Client: The target is the BRCT domain of DNA ligase from Anaplasma marginale: RGSSAISGKTVVFTGTLESMSRTEAKLQAESLGAKVANSVSANTWLLVAGSNPGSKHEKALSLNVRVIDEQTWVKMVEDARS

The starting antibody Fv, numbered sequentially along each chain, is: VH: QVQLQESGPGLVKPSETLSLTCTVSGFSMDDYNWHWVRQAPGKGLEWLGVIEYDGDTNYNTPFTSRLTISVDTSKNQFSLKLSSVTAADTAVYYCARSDKPYFDHWGQGTLVTVSS VL: EIVLTQSPDFQSVTPKEKVTITCRASQSVGIKIHWYQQKPDQSPKLLIKHNSELESGIPSRFSGSGSGTDFTLTINSLEAEDAATYYCQQLSSGPWTFGQGTKLEIK

Backbone model:
């Protein structure tokens, strides 16, 4: 379980997600074996940015951390479960 | 039940700092976004800014130089400081919670009057 | 910034009538419009989310429709307690913005 591309990876969420709560997103990522962090570092695999993101988005860009939107995250989760 | 309660002085002198606290009860602040919204007498709603429970902020453009929002999760509170106030800052100030792209809980609002 | 423009600013209404309020966005927001009701001296209350989803406890006489840039809040068979100011709100693109409000008063 959690043997997907997401397992063992560090994910950060920022901003407001359209289709799910922050709690739901966090549980979803954790169920796939990811670690969910509150801050972006050079070790962050992925930042998922909803609407109106704060400074985490800018920090991710400055550290060359991959940034994706909610739609891409949902697709990534669907692929990991199939 | 989740309750949000604004507190702070109702009268502030021009050029001083408006300071308010919102106390969250009946619920943890974790994984939610915490907002300040104001409404000048007889006017519409104006979003001021947001703080994520972990301290990350985003402020509406007109307020970026004057507004500070902070959070203290150990007290289940977040606060607003608005510096260099004028009569134009007279308003009812609401704290509010969001989870999705809308506000699902609001405080009762507190009127702050800026007058000498 | 997405500007939301409501129409009308004010409407005098009679109980049992059908009432419509419009909200126009300066650019497309899909279905990402939310509606609030604010009664005098009260906080706003979430009424409709995502254009057409009624919040729990909201009477079925309220409905929302539209998409893109043009949205309508409808009250079918107005009741006296519906006298309030109504706001649309978006966060399709930041910052969070509200329409200027539409005030409904009973004739």
């Amino acid at each position: 379980r959690g043997s997907s591309a997401i397992s063992g990876k560090t994910v950060v969420f920022t901003g407001t997600l359209e289709s799910m709560s922050r709690t739901e997103a966090k549980l979803q990522a954790e169920s796939l074996g990811a670690k969910v962090a509150n801050s972006v570092s050079a070790n962050t695999w992925l930042l998922v940015a909803g609407s109106n993101p704060g400074s985490k988005h800018e920090k991710a860009l400055s550290l060359n951390v991959r940034v994706i939107d909610e739609q891409t995250w949902v697709k990534m989760v669907e692929d990991a479960r199939s | 039940q989740v309750q949000l309660q604004e507190s702070g002085p109702g009268l502030v002198k021009p050029s001083e700092t408006l300071s308010l606290t919102c106390t969250v009860s009946g619920f943890s602040m974790d994984d939610y976004n915490w907002h300040w919204v104001r409404q000048a007498p007889g006017k519409g709603l104006e979003w001021l800014g947001v703080i994520e429970y972990d301290g990350d902020t985003n402020y509406n453009t007109p307020f970026t130089s004057r507004l500070t929002i902070s959070v203290d999760t150990s007290k289940n509170q977040f606060s607003l400081k608005l510096s260099s106030v004028t009569a134009a800052d007279t308003a009812v100030y609401y704290c509010a919670r969001s989870d999705k792209p809308y506000f699902d809980h609001w405080g009762q609002g507190t009127l702050v009057t800026v007058s000498s | 910034e997405i500007v939301l423009t409501q129409s009308p600013d004010f409407q005098s209404v009679t109980p049992k009538e059908k009432v419509t309020i419009t909200c126009r966005a300066s650019q497309s927001v899909g279905i990402k419009i939310h509606w609030y009701q604010q009664k005098p001296d009260q906080s706003p209350k979430l009424l409709i989310k995502h254009n057409s989803e009624l919040e729990s406890g909201i009477p079925s006489r309220f409905s929302g429709s539209g998409s893109g840039t043009d949205f309508t809040l409808t009250i079918n068979s107005l009741e006296a307690e519906d006298a309030a100011t109504y706001y649309c709100q978006q966060l399709s693109s930041g910052p969070w913005t509200f329409g200027q409000g539409t005030k409904l008063e009973i004739k």

Consultant: Every structure and effect described here is computed by a predictive model, not measured.

Client: What does VL Lys32→Arg/Leu91→Gly do?

Consultant: The predicted effect is strongly negative, so the starting design remains the reference. Arg32 adds a salt bridge to target Glu18, but glycine cannot replace leucine's packing against target Thr16, Ser51 and Asn52, offering only a backbone hydrogen bond to Ser51. That loss probably outweighs the bridge.

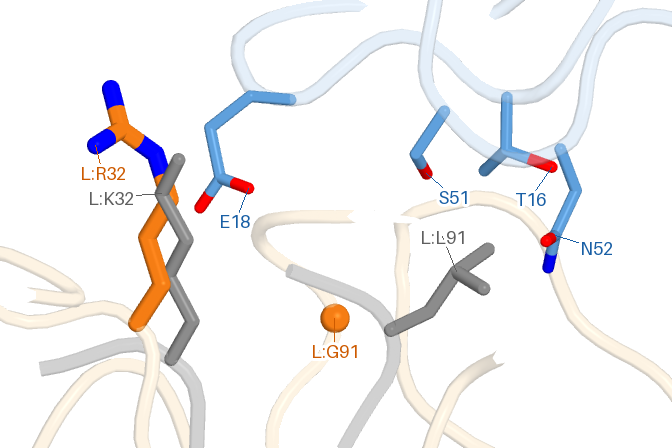
VL Lys32→Arg/Leu91→Gly, with old side chains gray, new ones orange, and target Thr16, Glu18, Ser51 and Asn52 blue. Here and below, any dashes link polar atoms that lie close in one sampled model; only those that persist from model to model count as bonds in the text.

Client: And that pair together with VH Asn33→Tyr?

Consultant: This variant is also predicted to bind far worse. Asn33 only grazes the target, whereas tyrosine lies against its Gly15 and Thr16 and hydrogen-bonds to Gly15 and Arg22. However, the leucine packing is still missing, and VH Glu52 and Tyr53 lose polar contacts.

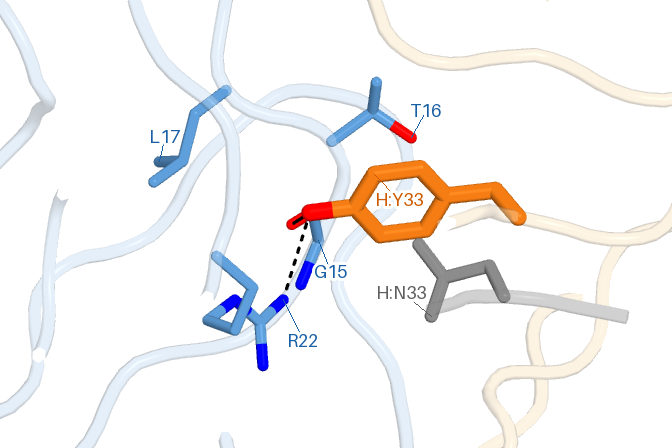
VH Asn33→Tyr beside target Gly15, Thr16 and Arg22.

Client: What about VH Asn33→Phe/Asp99→Glu/Pro101→Ile?

Consultant: The predicted effect is neutral, and the reference stays. Phe33 covers target Gly15 and Thr16, Glu99 keeps aspartate's contact with Ser21, and Ile101 retains proline's contact with Glu18 but not Thr16. Gains and losses may cancel.

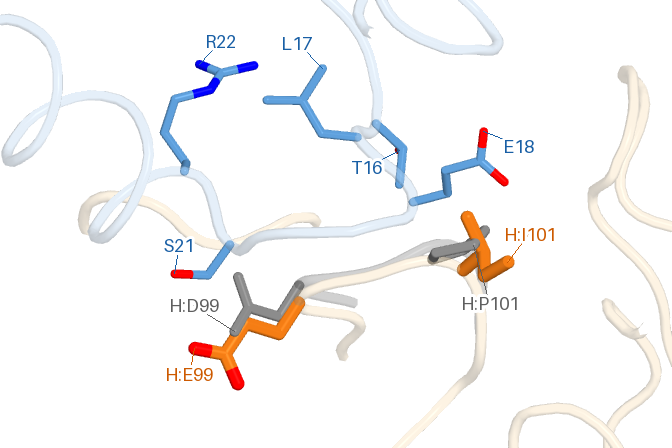
VH Asp99→Glu/Pro101→Ile beside target Thr16, Glu18 and Ser21.

Client: How does VH Thr57→Asn with VL Val29→Ile/Lys32→Arg fare?

Consultant: It is expected to enhance affinity and becomes the reference. Before and after, VH 57 only brushes the target and VL 29 makes no lasting contact. Arginine's broad charged tip turns lysine's contact with target Glu18 into a salt bridge, now with VL Leu91 intact. That plausibly helps, though no mutation is isolated and contacts also form elsewhere.

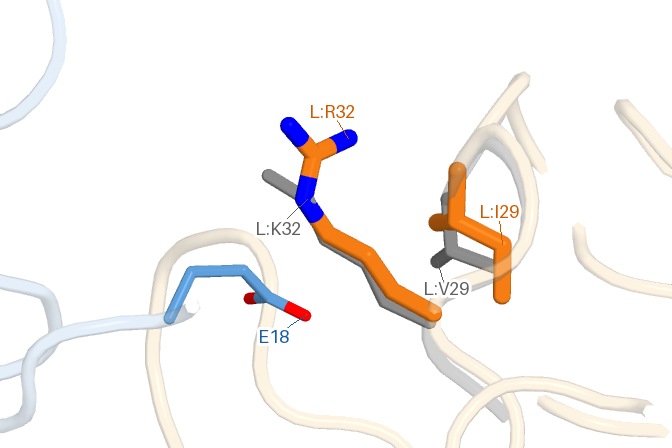
VL Val29→Ile/Lys32→Arg with target Glu18.

Client: What happens with VH Asn33→Phe/Lys100→Met?

Consultant: The modelled interaction gets stronger, so both mutations carry forward. Phe33 trades a hydrogen bond to target Thr16 for packing on Gly15 and Thr16. In CDR-H3, lysine rests on target Met20 alone, while methionine spans Ser19, Met20 and Ser21. The added packing may outweigh several polar contacts lost by VH Glu52.

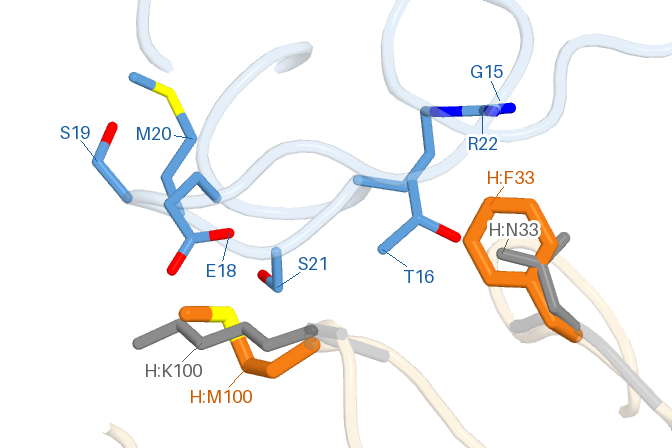
VH Asn33→Phe/Lys100→Met beside target Gly15, Thr16, Ser19, Met20 and Ser21.

Client: And VH Tyr53→Asn with VL Gly94→His?

Consultant: That is expected to be a weaker binder, and is dropped. The shorter Asn53 loses tyrosine's hydrogen bond to target Asn38, a possible cause. His94 packs and hydrogen-bonds with target Asn52, which glycine already engages through its backbone, so it may add little.

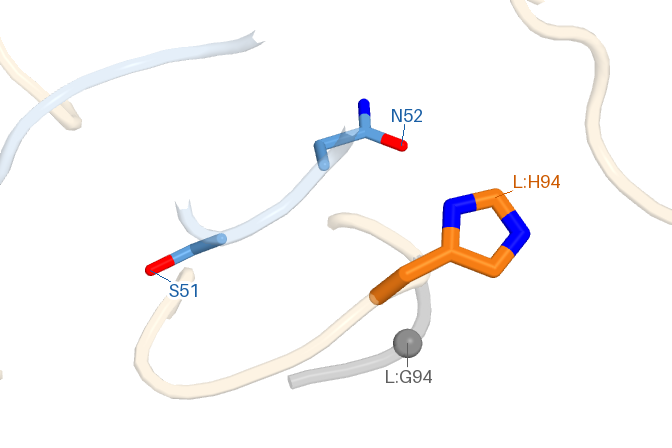
VL Gly94→His beside target Ser51 and Asn52.

Client: What comes of VH Asp31→Leu/Phe33→Asn/Glu52→Ser?

Consultant: The predicted effect is positive, making this the reference. Leu31 gives up a salt bridge to target Lys26 but packs against Thr23 as well as Arg22 and Lys26, whose long carbon stems can suit a nonpolar partner. Asn33 largely loses phenylalanine's packing, and Ser52 loses glutamate's bridge to target Arg22. Meanwhile, VH Tyr53 and Asp54 settle against target Asn38, and the VH Asn57 backbone bonds to Ser55. Perhaps the smaller residues let CDR-H2 fit more closely.

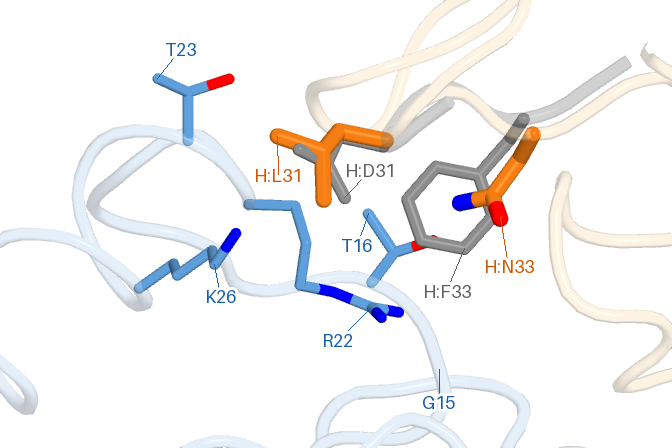
VH Asp31→Leu/Phe33→Asn beside target Gly15, Thr16, Arg22, Thr23 and Lys26.

Client: What about VH Tyr53→Ala/Asp56→Asn with VL Gly94→Thr?

Consultant: It is expected to reduce affinity sharply, and the reference stands. No reliable binding arrangement emerges, so only the old contacts offer clues. Alanine removes the ring that meets target Asn38, Asn56 neutralizes an aspartate bonded to target Thr14, Ser55 and Lys56, and threonine may strain the backbone that reaches target Asn52.

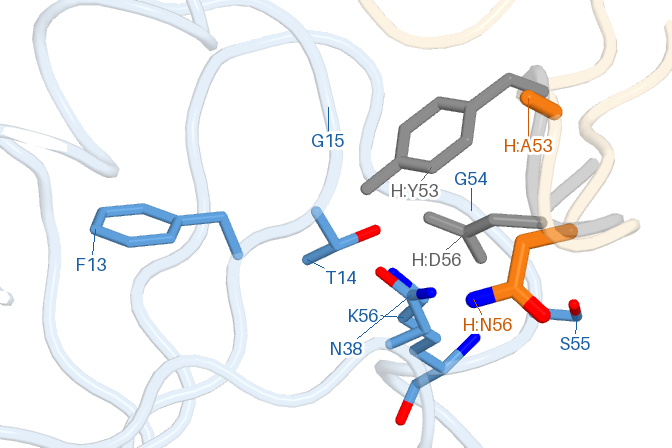
VH Tyr53→Ala/Asp56→Asn laid onto the reference pose, near target Thr14, Asn38, Ser55 and Lys56.

Client: And VH Asn33→Ala/Asn57→His?

Consultant: This is predicted to bind far worse and is set aside. Its placement is uncertain. In the reference, Asn33 hardly meets the target, while Asn57 bonds to target Ser55 through both backbone and side chain, an arrangement the bulkier histidine might disrupt.

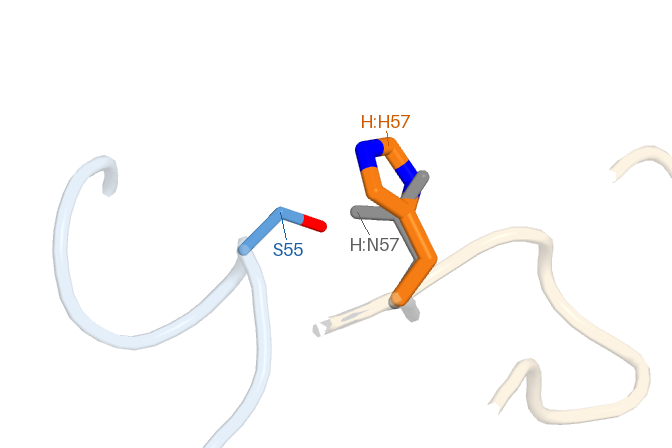
VH Asn57→His laid onto the reference pose, near target Ser55.

Client: How about VH Leu31→Tyr/Asn57→Ile with VL Ser92→Gly?

Consultant: The modelled interaction gets weaker, so nothing carries forward. Tyr31 keeps target Lys26 but loses Arg22 and Thr23. Ile57 preserves the backbone bonds to target Ser55, but its nonpolar side chain cannot hydrogen-bond. Gly92 retains the backbone bond to target Ser51, making the VH mutations likelier causes.

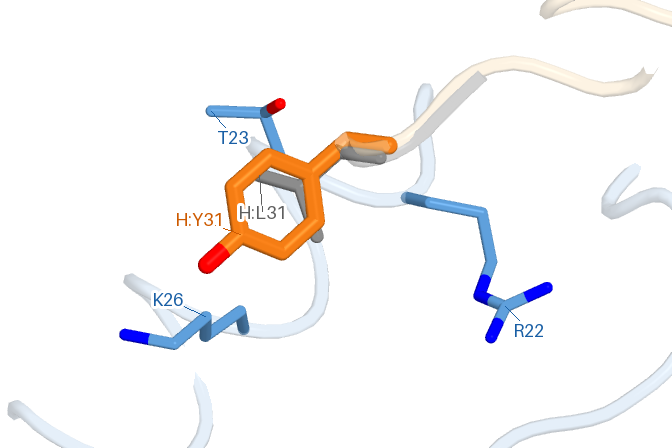
VH Leu31→Tyr beside target Arg22, Thr23 and Lys26.

Client: What does VH Leu31→Thr/Asn57→His with VL Pro95→Tyr give?

Consultant: A strongly negative predicted effect, leaving the reference unchanged. The new contacts cannot be assigned. Threonine offers less nonpolar surface to target Arg22, Thr23 and Lys26, and histidine may disturb the Ser55 bonds. Pro95 only skims target Asn52 but could help shape CDR-L3.

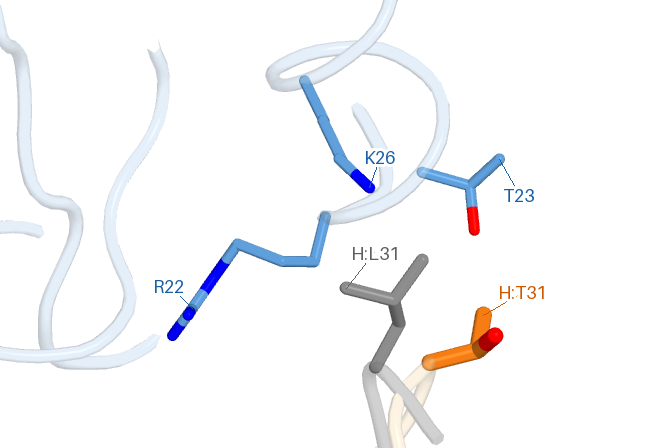
VH Leu31→Thr laid onto the reference pose, near target Arg22, Thr23 and Lys26.

Client: And VH Asn58→Asp/Met100→Lys with VL Ser93→Tyr?

Consultant: It is expected to be a much weaker binder and is not kept. Without a dependable pose, the cause is unclear. Charges replace Asn58, which meets target Asn52 and Pro53, and Met100, which meets Met20 and Ser21; these uncharged partners may accommodate them poorly. Ser93 has no stable target contact to lose.

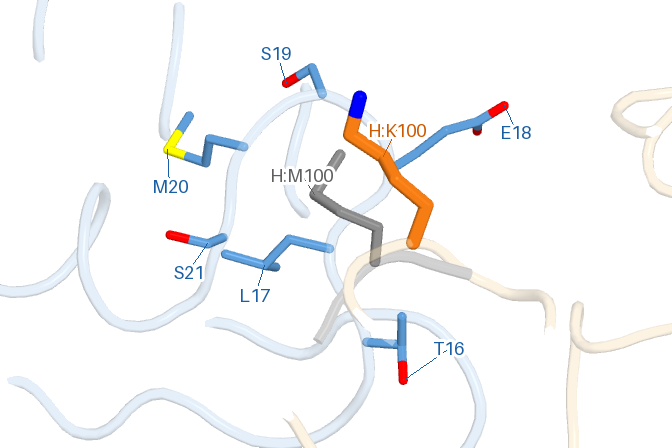
VH Met100→Lys beside target Ser19, Met20 and Ser21.

Client: What about VH Ser52→Glu/Asn57→Ser/Met100→Lys?

Consultant: The modelled interaction gets much weaker, and the reference holds. Unlike serine, Glu52 bridges to target Arg22 and Lys56 and hydrogen-bonds to Thr14 and Gly15. Yet Ser57 loses the bonds to target Ser55, and Lys100 keeps Met20 but loses Ser21. The extra salt bridges apparently cannot compensate.

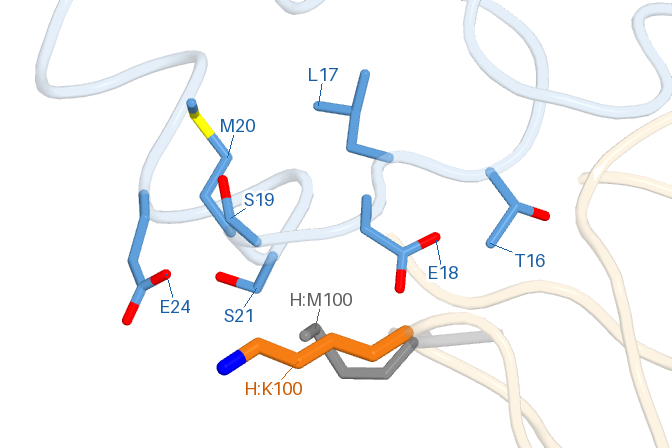
VH Met100→Lys with target Glu18, Met20, Ser21 and Glu24.

Client: How does VH Asn58→Ala/Asp99→Trp with VL Leu91→Ser do?

Consultant: It is predicted to bind far worse and is discarded. No trustworthy pose results. Alanine removes the amide that bonds to target Pro53, tryptophan may crowd aspartate's site by target Ser21 and Arg22, and serine probably cannot match leucine's packing on Thr16, Ser51 and Asn52.

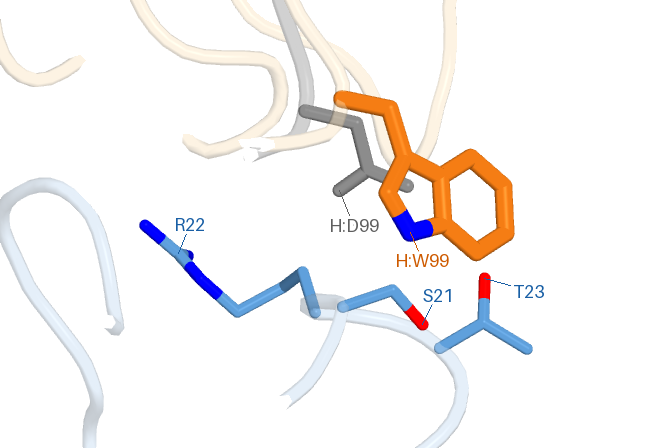
VH Asp99→Trp laid onto the reference pose, near target Ser21, Arg22 and Thr23.

Client: And VH Asp54→Glu/Asp56→Glu?

Consultant: These are expected to reduce affinity greatly, so both aspartates stay. The glutamates keep most contacts and add salt bridges, Glu54 to target Arg22 and Glu56 to Lys56. However, VH Asn57 loses its backbone bonds to target Ser55, and VH Leu31 loses Arg22. The longer side chains may displace the loop despite having the same charge.

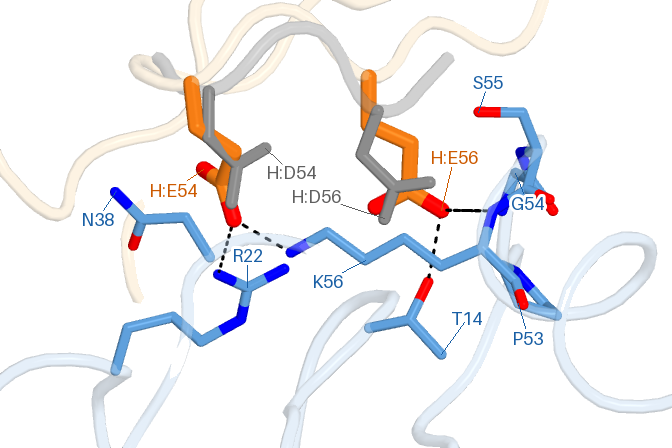
VH Asp54→Glu/Asp56→Glu beside target Arg22, Asn38, Ser55 and Lys56.

Client: What follows from VH Leu31→Asp/Asn57→Ala with VL Ile31→Leu?

Consultant: The predicted effect is strongly negative, so the reference remains. The variant cannot be placed reliably. Aspartate may forfeit some of leucine's packing on target Arg22, Thr23 and Lys26, and alanine has no side-chain bond to offer Ser55. VL Ile31 has no consistent target contact beforehand.

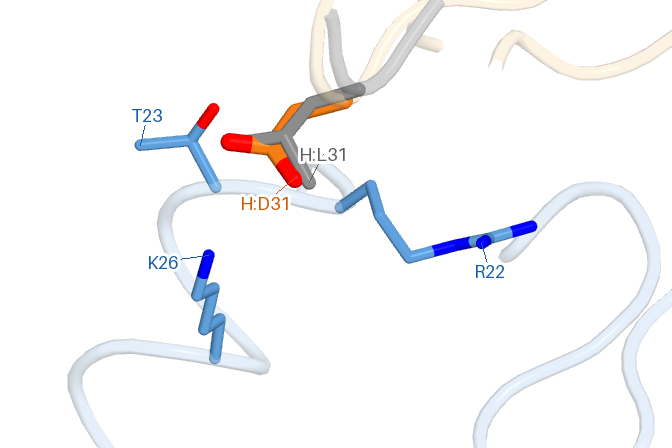
VH Leu31→Asp beside target Arg22, Thr23 and Lys26.

Client: And VH Asn33→Leu/Met100→Leu with VL Trp96→Gln?

Consultant: That is expected to be a far weaker binder and is not adopted. Its geometry is unresolved. Glutamine removes a ring that packs and hydrogen-bonds with target Asn52, branched Leu100 may fit target Met20 and Ser21 less well, and Leu33 puts a nonpolar group where asparagine grazes Gly15 and Thr16.

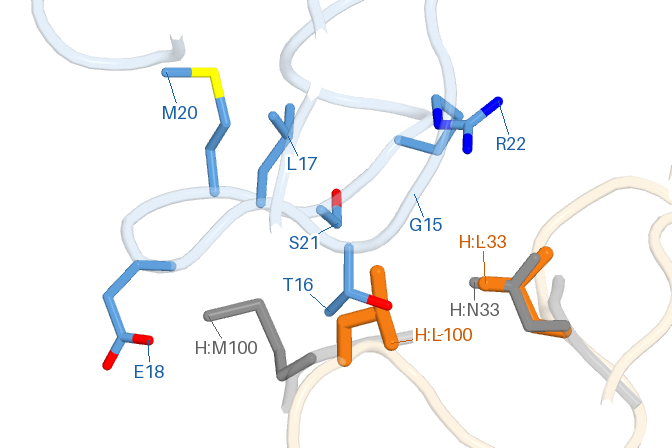
VH Asn33→Leu/Met100→Leu laid onto the reference pose, near target Gly15, Thr16, Met20 and Ser21.

Client: Which design comes out best?

Consultant: The one carrying VH Asp31→Leu/Glu52→Ser/Thr57→Asn/Lys100→Met and VL Val29→Ile/Lys32→Arg. It has a confidently modelled interface and is predicted to bind far better than the start. Its sequence is: VH: QVQLQESGPGLVKPSETLSLTCTVSGFSMDLYNWHWVRQAPGKGLEWLGVISYDGDNNYNTPFTSRLTISVDTSKNQFSLKLSSVTAADTAVYYCARSDMPYFDHWGQGTLVTVSS VL: EIVLTQSPDFQSVTPKEKVTITCRASQSIGIRIHWYQQKPDQSPKLLIKHNSELESGIPSRFSGSGSGTDFTLTINSLEAEDAATYYCQQLSSGPWTFGQGTKLEIK

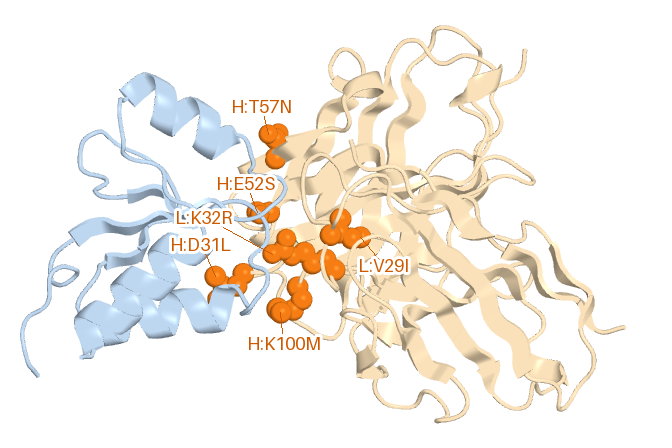
The final complex, with the target pale blue, the binder pale orange and side chains that differ from the start as orange spheres.

Client: What does this target want from a binder?

Consultant: The predictions favor a closely fitted, polar CDR-H2: VH Tyr53 against target Asn38, short acids at VH 54 and 56 around target Lys56, and asparagines at VH 57 and 58 bonding to target Ser55 and Pro53. Around it they favor nonpolar packing, with VH Leu31 on target Arg22, Thr23 and Lys26, VH Met100 on target Met20 and Ser21, and VL Leu91 and Trp96 at target Asn52. VL Arg32 and His50 supply polar partners for target Glu18.

Since mutations come in groups, each preference is an inference. The predictions argue against shrinking VL Leu91 or VH Tyr53, lengthening the CDR-H2 aspartates, replacing VH Asn57 or restoring lysine at VH 100. They also disfavor adding salt bridges at the expense of packing or of the backbone bonds to target Ser55.